Recognition of a DUF4242 protein by a helical minibinder

The target was a DUF4242 domain-containing protein from the Roseobacteraceae. Its binding site was a surface formed by helices and adjoining loops, and the binder was a 63-residue miniprotein of two helices.

Target sequence: MFDKDFLSMVQTSALLRQFFFSSAKKIWFGILKSECHNLCTRQNGGTDMLKRFVIERDIPGIGDFSLTELCAASRASNKALADVGPSIQWQHSYIAGDKTFCIYLAESEAEIQQHSELSGIPVGKITEVHQIIDPLTANN

Starting binder sequence: SREEIRRLERRIYKLEKRFHDVLSEYEENPNASSSERRFLEFQLRNMSKRLRELREELRELRQ

On the target, Ile59, Phe65, Ala72, Ala73, Ile121 and Pro122 formed a nonpolar patch. The site also held the charged side chains of Glu69, Arg75, Lys79, Asp83 and Glu117, and a stretch of accessible backbone from Leu118 to Gly120.

All structures and binding outcomes described here were computed predictions, not measurements. At each step, a script made one or two changes to the best design so far, and only improvements were carried forward.

1. The changes R11E and L23Y altered the binder's first helix, where Arg11 formed a salt bridge with target Glu117 and Leu23 rested against target Val10. The variant was predicted to bind worse and was dropped. Tyr23 reached target Phe6 as well as Val10, but Glu11 placed a negative charge beside Glu117, and binder Glu36 lost its salt bridge to target Arg75. Charge repulsion was a likely cause, although neither change was tested alone.

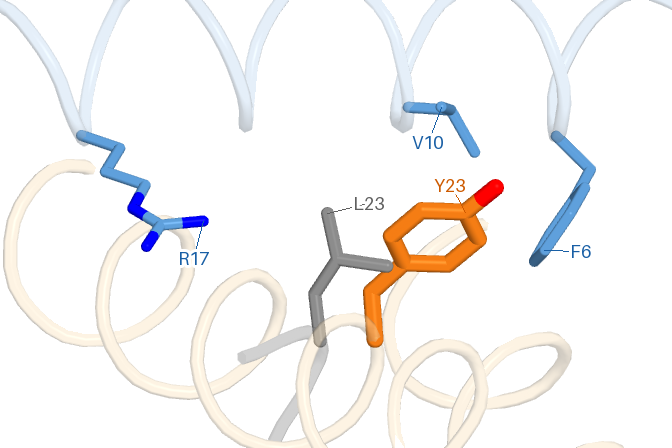
L23Y is shown with target Phe6, Val10 and Arg17, the old side chain in gray, the new one in orange and target residues in blue. These views use one predicted model apiece and draw its polar contacts as dashes; the text follows the consensus of the predictions, so the two can differ.

2. R18H replaced an arginine that lay against target Lys79 and Leu118, paired with Asp83 and hydrogen-bonded to the Leu118 backbone. This design outperformed the start in silico, and the change was kept. His18 contacted Lys79, Ala80 and Leu118 and hydrogen-bonded to Asp83. As the binder shifted, its Lys14 and Lys17 also engaged Asp83, and its Leu15 reached Leu118. Removing the long arginine may have let the helix settle better while easing repulsion from target Lys79.

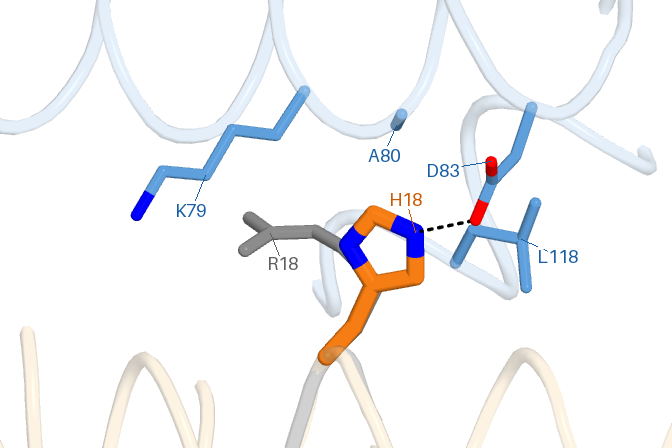
R18H is shown with target Lys79, Ala80, Asp83 and Leu118, the old binder overlaid on the new pose.

3. E9R and R10L changed neighboring binder residues: Glu9 grazed target Ile27 and Ile31, and Arg10 leaned on Ile31. Predicted binding was about the same, so neither was retained. The new side chains made no lasting contact with the target, which suggested that this edge of the interface contributed little.

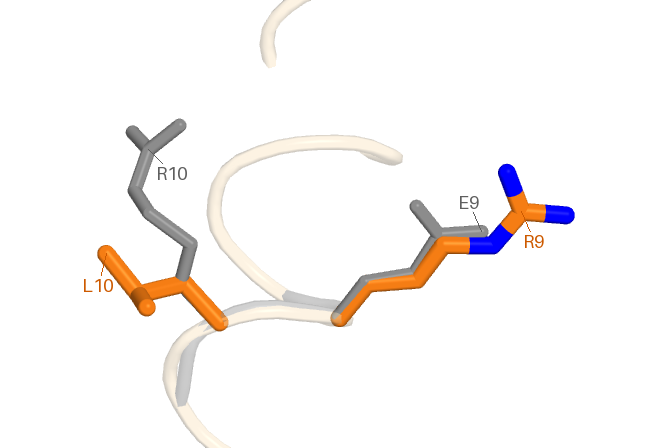
E9R and R10L are shown with the old binder overlaid on the new pose.

4. H20A trimmed a histidine that touched target Arg17. The variant performed much like the best design so far in silico and was set aside. The binder moved and Ala20 had no stable partner, so the histidine contact appeared dispensable.

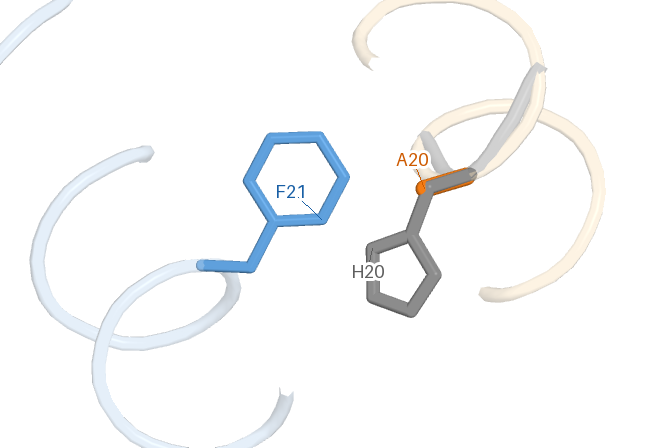
H20A is shown in an overlay beside target Phe21.

5. E9Q and Y13S removed a charge at the fringe of target Ile27 and Ile31 and a ring that lay against target Trp28. The pair was neither superior nor inferior by the score and was not kept. In an altered pose, neither Gln9 nor Ser13 held on to the target. Aromatic contacts often stabilize interfaces, but this one apparently added little.

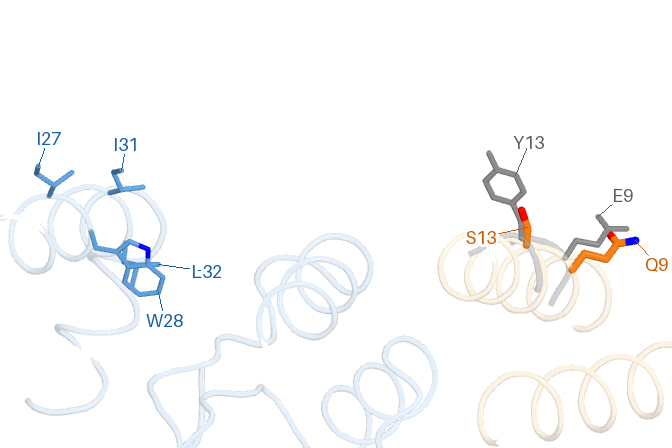
Y13S and E9Q are shown with target Ile27, Trp28, Ile31 and Leu32.

6. L44M exchanged one nonpolar side chain for another on the second helix, where Leu44 by then had no consistent target contact. Predicted binding was essentially unchanged, and leucine stayed. Met44 likewise found no partner, which probably explained the tolerance, although a shift brought binder Ser33 against target Glu69.

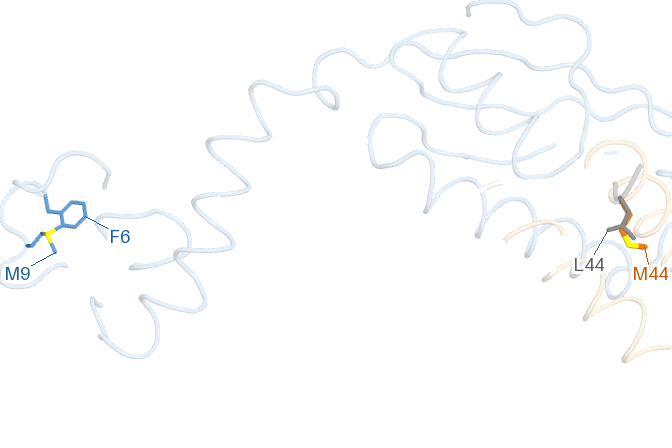
L44M is shown with target Phe6 and Met9.

7. F39W and L54D were made together. Binder Phe39 sat among target Ile59, Phe65, Ala73 and Ile121, whereas Leu54 only brushed target Glu117. The variant was predicted to bind far worse and was rejected. It could not be placed reliably on the target, so its contacts were unknown. Tryptophan may have been too bulky for the nonpolar patch, or aspartate may have destabilized the binder's helix.

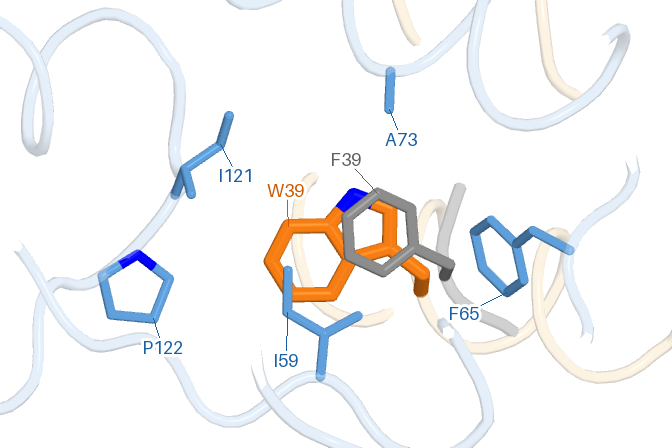
F39W is shown with target Ile59, Phe65, Ala73, Ile121 and Pro122.

8. H18N and D21A replaced the histidine that met target Lys79, Ala80, Asp83 and Leu118, and an aspartate salt-bridged to Lys79. This combination underperformed in silico and was discarded. Asn18 hydrogen-bonded to Lys79, Asp83 and the Leu118 backbone, but Ala21 made no regular contact, and in the shifted pose binder Lys17 parted from Asp83. The lost ion pairs may have outweighed the added hydrogen bonds, though the two changes could not be separated.

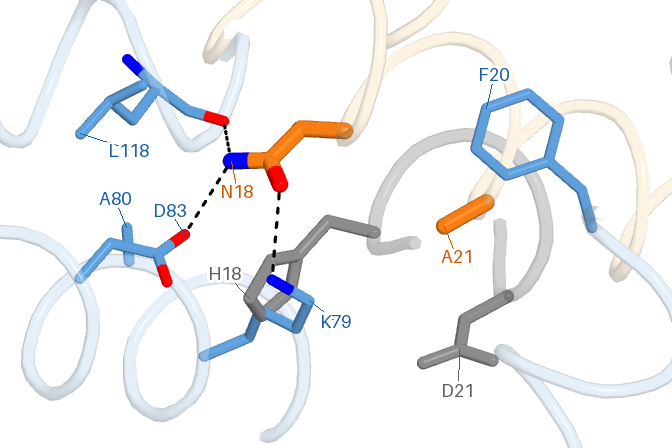
H18N and D21A are shown with target Phe20, Lys79, Ala80, Asp83 and Leu118.

9. Q43N shortened a glutamine hydrogen-bonded to the backbone of target Ser119, and L44H replaced a leucine with no firm target contact. Together they were predicted to weaken binding greatly, and both were dropped. Asn43 kept the hydrogen bond and His44 remained unengaged, but the binder moved, its Phe39 leaving target Ile59 and meeting Ala72. The shorter amide may have pulled the helix out of position, or histidine may have disturbed the binder's own packing.

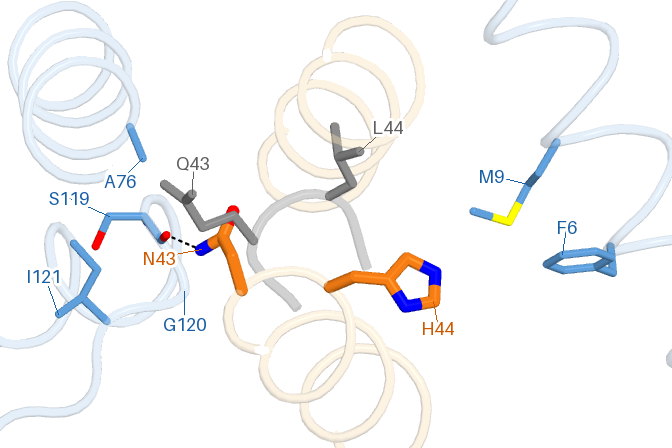
Q43N and L44H are shown with target Phe6, Met9, Ala76, Ser119, Gly120 and Ile121.

10. E25D shortened the binder glutamate that formed a salt bridge with target Arg75. The result was roughly level by the score, and glutamate was retained. After a shift in pose, Asp25 only skimmed target Leu32 and Arg75, suggesting that the full salt bridge was not required.

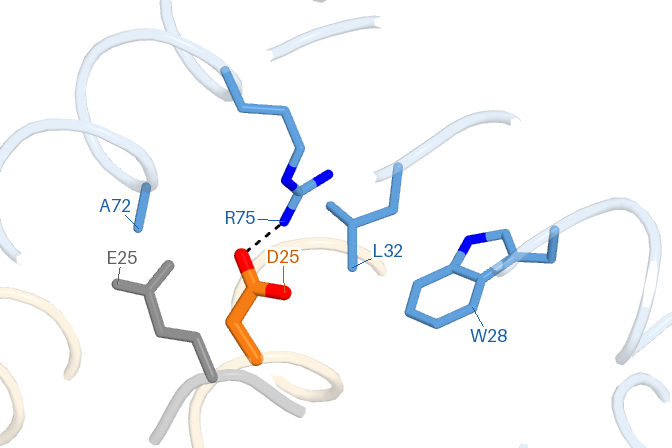
E25D is shown with target Trp28, Leu32, Ala72 and Arg75.

11. H18G removed the ring contacting target Lys79, Ala80, Asp83 and Leu118, while E36H replaced a glutamate lying against target Glu69. The variant was predicted to bind about as well and was not adopted. Gly18 made no persistent contact, His36 touched target Phe65 and Glu69, and binder Glu25 lost its bridge to target Arg75. Either gains around position 36 offset a loss at 18, or the benefit in step 2 had come mainly from removing arginine.

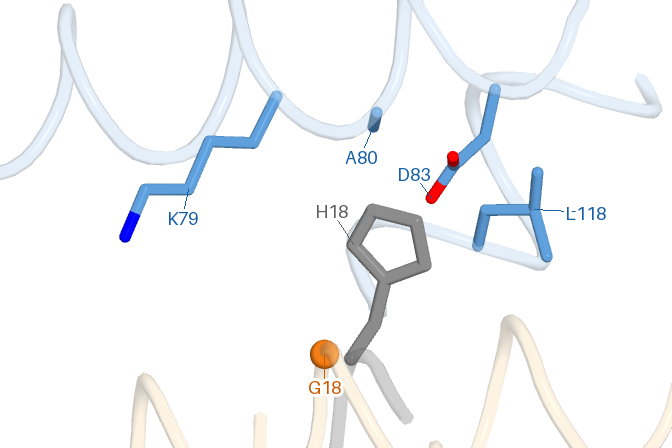
H18G is shown with target Lys79, Ala80, Asp83 and Leu118.

12. K17S took away the lysine paired with target Asp83. It made no appreciable difference in silico, and lysine stayed. Ser17 did not engage the target, while binder Glu36 gained a contact with target Ala72. The lost bridge was probably worth little, as is common when water competes for both charges.

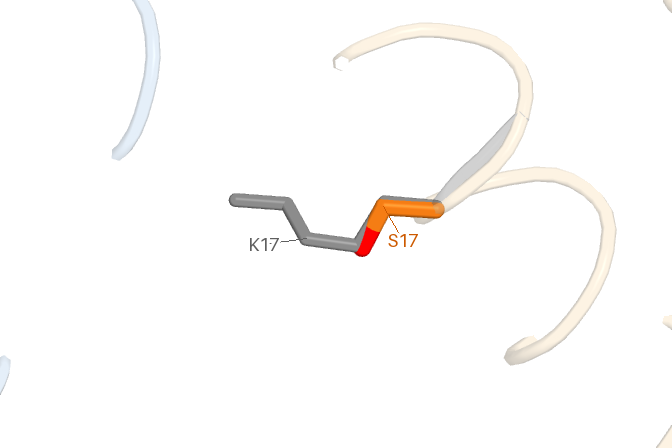
K17S is shown with the old binder overlaid on the new pose.

13. E27Q neutralized a glutamate that scarcely reached target Val10. Predicted binding held steady, and the change was not kept. Gln27 had no lasting target contact, so charge at this position seemed unimportant.

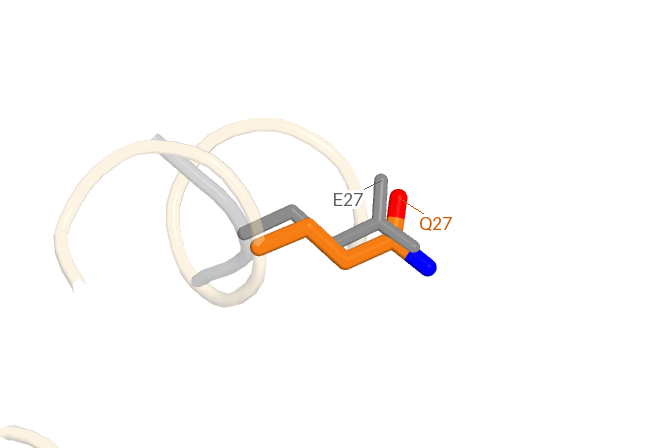
E27Q is shown with the old binder superimposed on the new pose.

14. N46E replaced an asparagine that hydrogen-bonded to the backbone of target Gly120 and fitted against Gly120 and Pro122. The variant was predicted to bind more weakly and was rejected. The pose changed, and Glu46 retained only the Pro122 contact. Unlike an amide, a charged carboxylate cannot donate a hydrogen bond, so the lost link to the backbone was the likely cause.

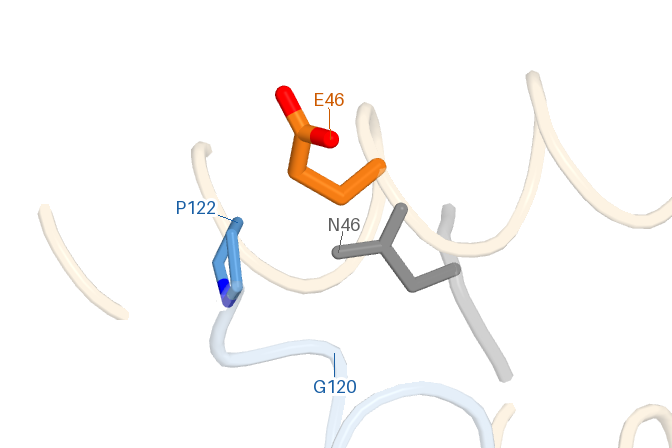
N46E is shown with target Gly120 and Pro122.

15. S35K and E36I altered the beginning of the second helix, where Ser35 touched target Phe65 and Glu36 lay against target Glu69. This design was predicted to bind more tightly, and both changes were carried forward. In the adjusted pose, Lys35 lay along Phe65 and Glu69, formed a salt bridge with Glu69 and hydrogen-bonded to the backbone of target Asp64. Ile36 still touched Glu69, but without a like charge. The pair probably suited this acidic edge better, although neither change could be credited alone.

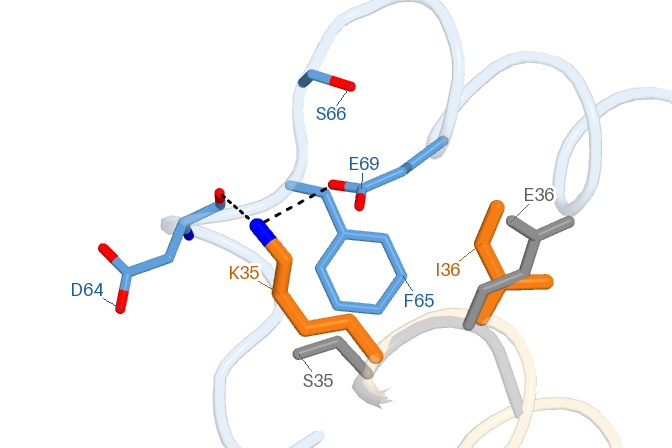
S35K and E36I are shown in an overlay with target Asp64, Phe65, Ser66 and Glu69.

16. L15F enlarged a leucine resting on target Glu117 and Leu118, and R50N replaced an arginine salt-bridged to Glu117. The variant was far inferior by the score and was discarded. Phe15 kept the same partners, but Asn50 hardly reached Glu117, and as the binder shifted, its Arg11 no longer lay against that residue. A loosened hold on Glu117 was a plausible cause, as was crowding by the new ring.

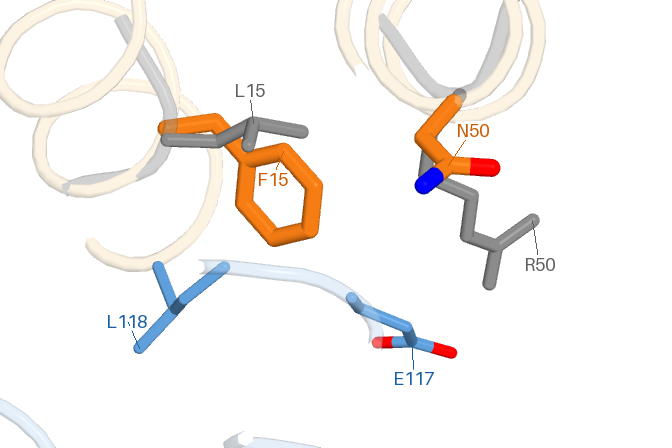
L15F and R50N are shown in an overlay with target Glu117 and Leu118.

17. E41R reversed the charge of a second-helix residue with no regular target partner. The variant was on a par with the best design so far in silico and was set aside. Although the binder moved, Arg41 also stayed unengaged, probably leaving its charge with little influence.

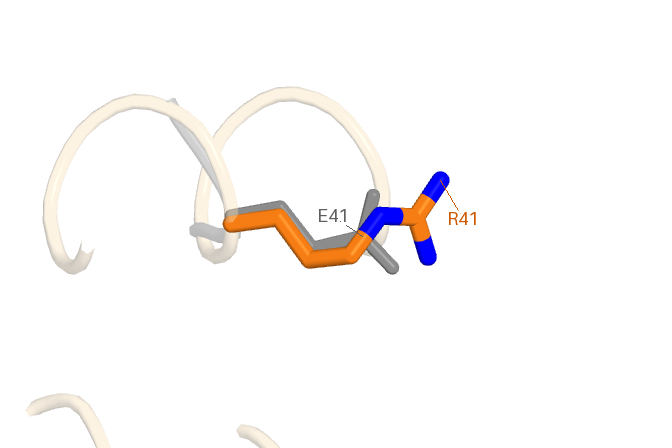
E41R is shown in close-up on the binder.

18. S48A removed the hydroxyl from a serine that had no sustained target contact. Binding was predicted to be similar, and serine remained. Ala48 met target Met9, and a shift brought binder Glu27, Glu41 and Leu44 to target Arg17, Phe2 and Phe6, respectively. These added contacts outside the main site apparently counted for little.

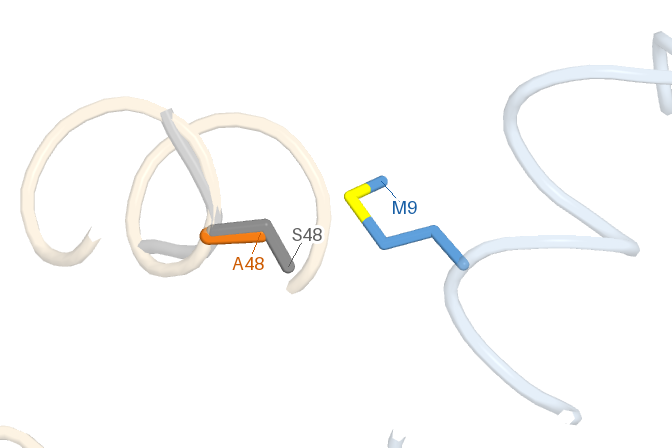
S48A is shown in an overlay with target Met9.

19. E25G removed the side chain that paired with target Arg75. The change was predicted to weaken binding and was dropped. Gly25 had no stable contact, and in the shifted pose binder Ile36 reached target Phe65. Because the salt bridge had been lost without penalty in steps 10 and 11, its absence was an incomplete explanation. Glycine may also have loosened the helix at this point, or some negative charge near Arg75 may have been useful.

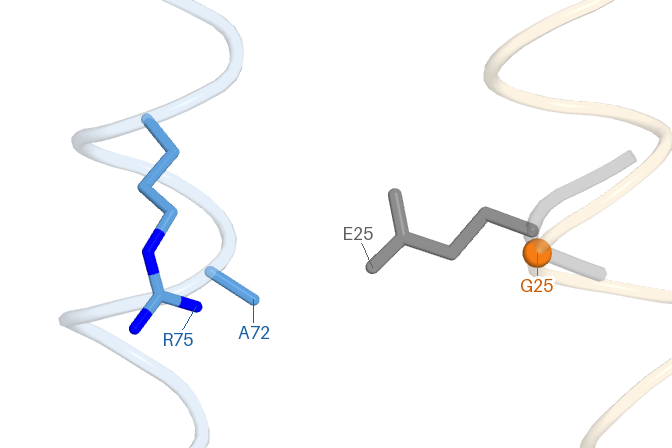
E25G is shown with target Ala72 and Arg75.

The best design overall came from step 15 and carried R18H, S35K and E36I. It was predicted to bind far better than the starting design, and its interface was modelled with confidence.

Final binder sequence: SREEIRRLERRIYKLEKHFHDVLSEYEENPNASSKIRRFLEFQLRNMSKRLRELREELRELRQ

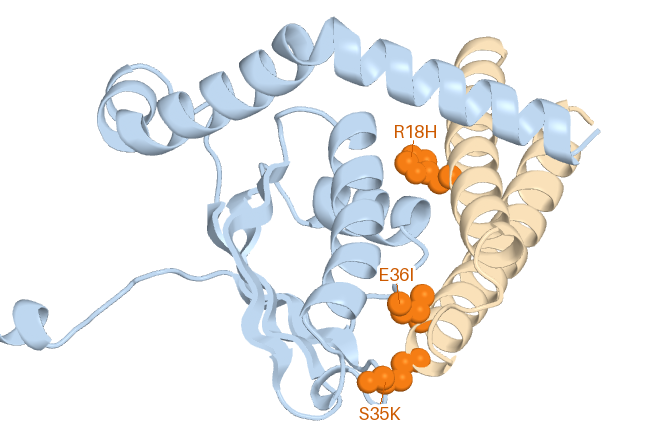
The final complex is shown with the target in pale blue, the binder in pale orange and the side chains changed by R18H, S35K and E36I as orange spheres.

The predictions favored a binder whose second helix covered the target's nonpolar patch and followed the adjacent loop. Binder Phe39 sat among target Ile59, Phe65, Ala73 and Ile121, while binder Phe42 and Met47 lay along the loop region from Ser119 to Pro122. The amides of binder Gln43 and Asn46 hydrogen-bonded to the target backbone there, with the clearest evidence supporting asparagine at 46.

Around this center, the predictions favored complementary charge. Binder Arg11 and Arg50 paired with target Glu117, with binder Leu15 alongside, and lysine at 35 together with isoleucine at 36 suited the edge at target Asp64 and Glu69. Histidine was preferred to arginine at binder position 18, and either acidic residue served at 25, opposite target Arg75.

The single changes to avoid, by these predictions, were glutamate at 46 and glycine at 25. The largest predicted losses came from the pairs F39W with L54D, Q43N with L44H, and L15F with R50N. Pairs that put an acid beside target Glu117 or removed the binder aspartate facing target Lys79 were also disfavored. Contacts gained or lost with the target's N-terminal region, outside the main site, made little predicted difference.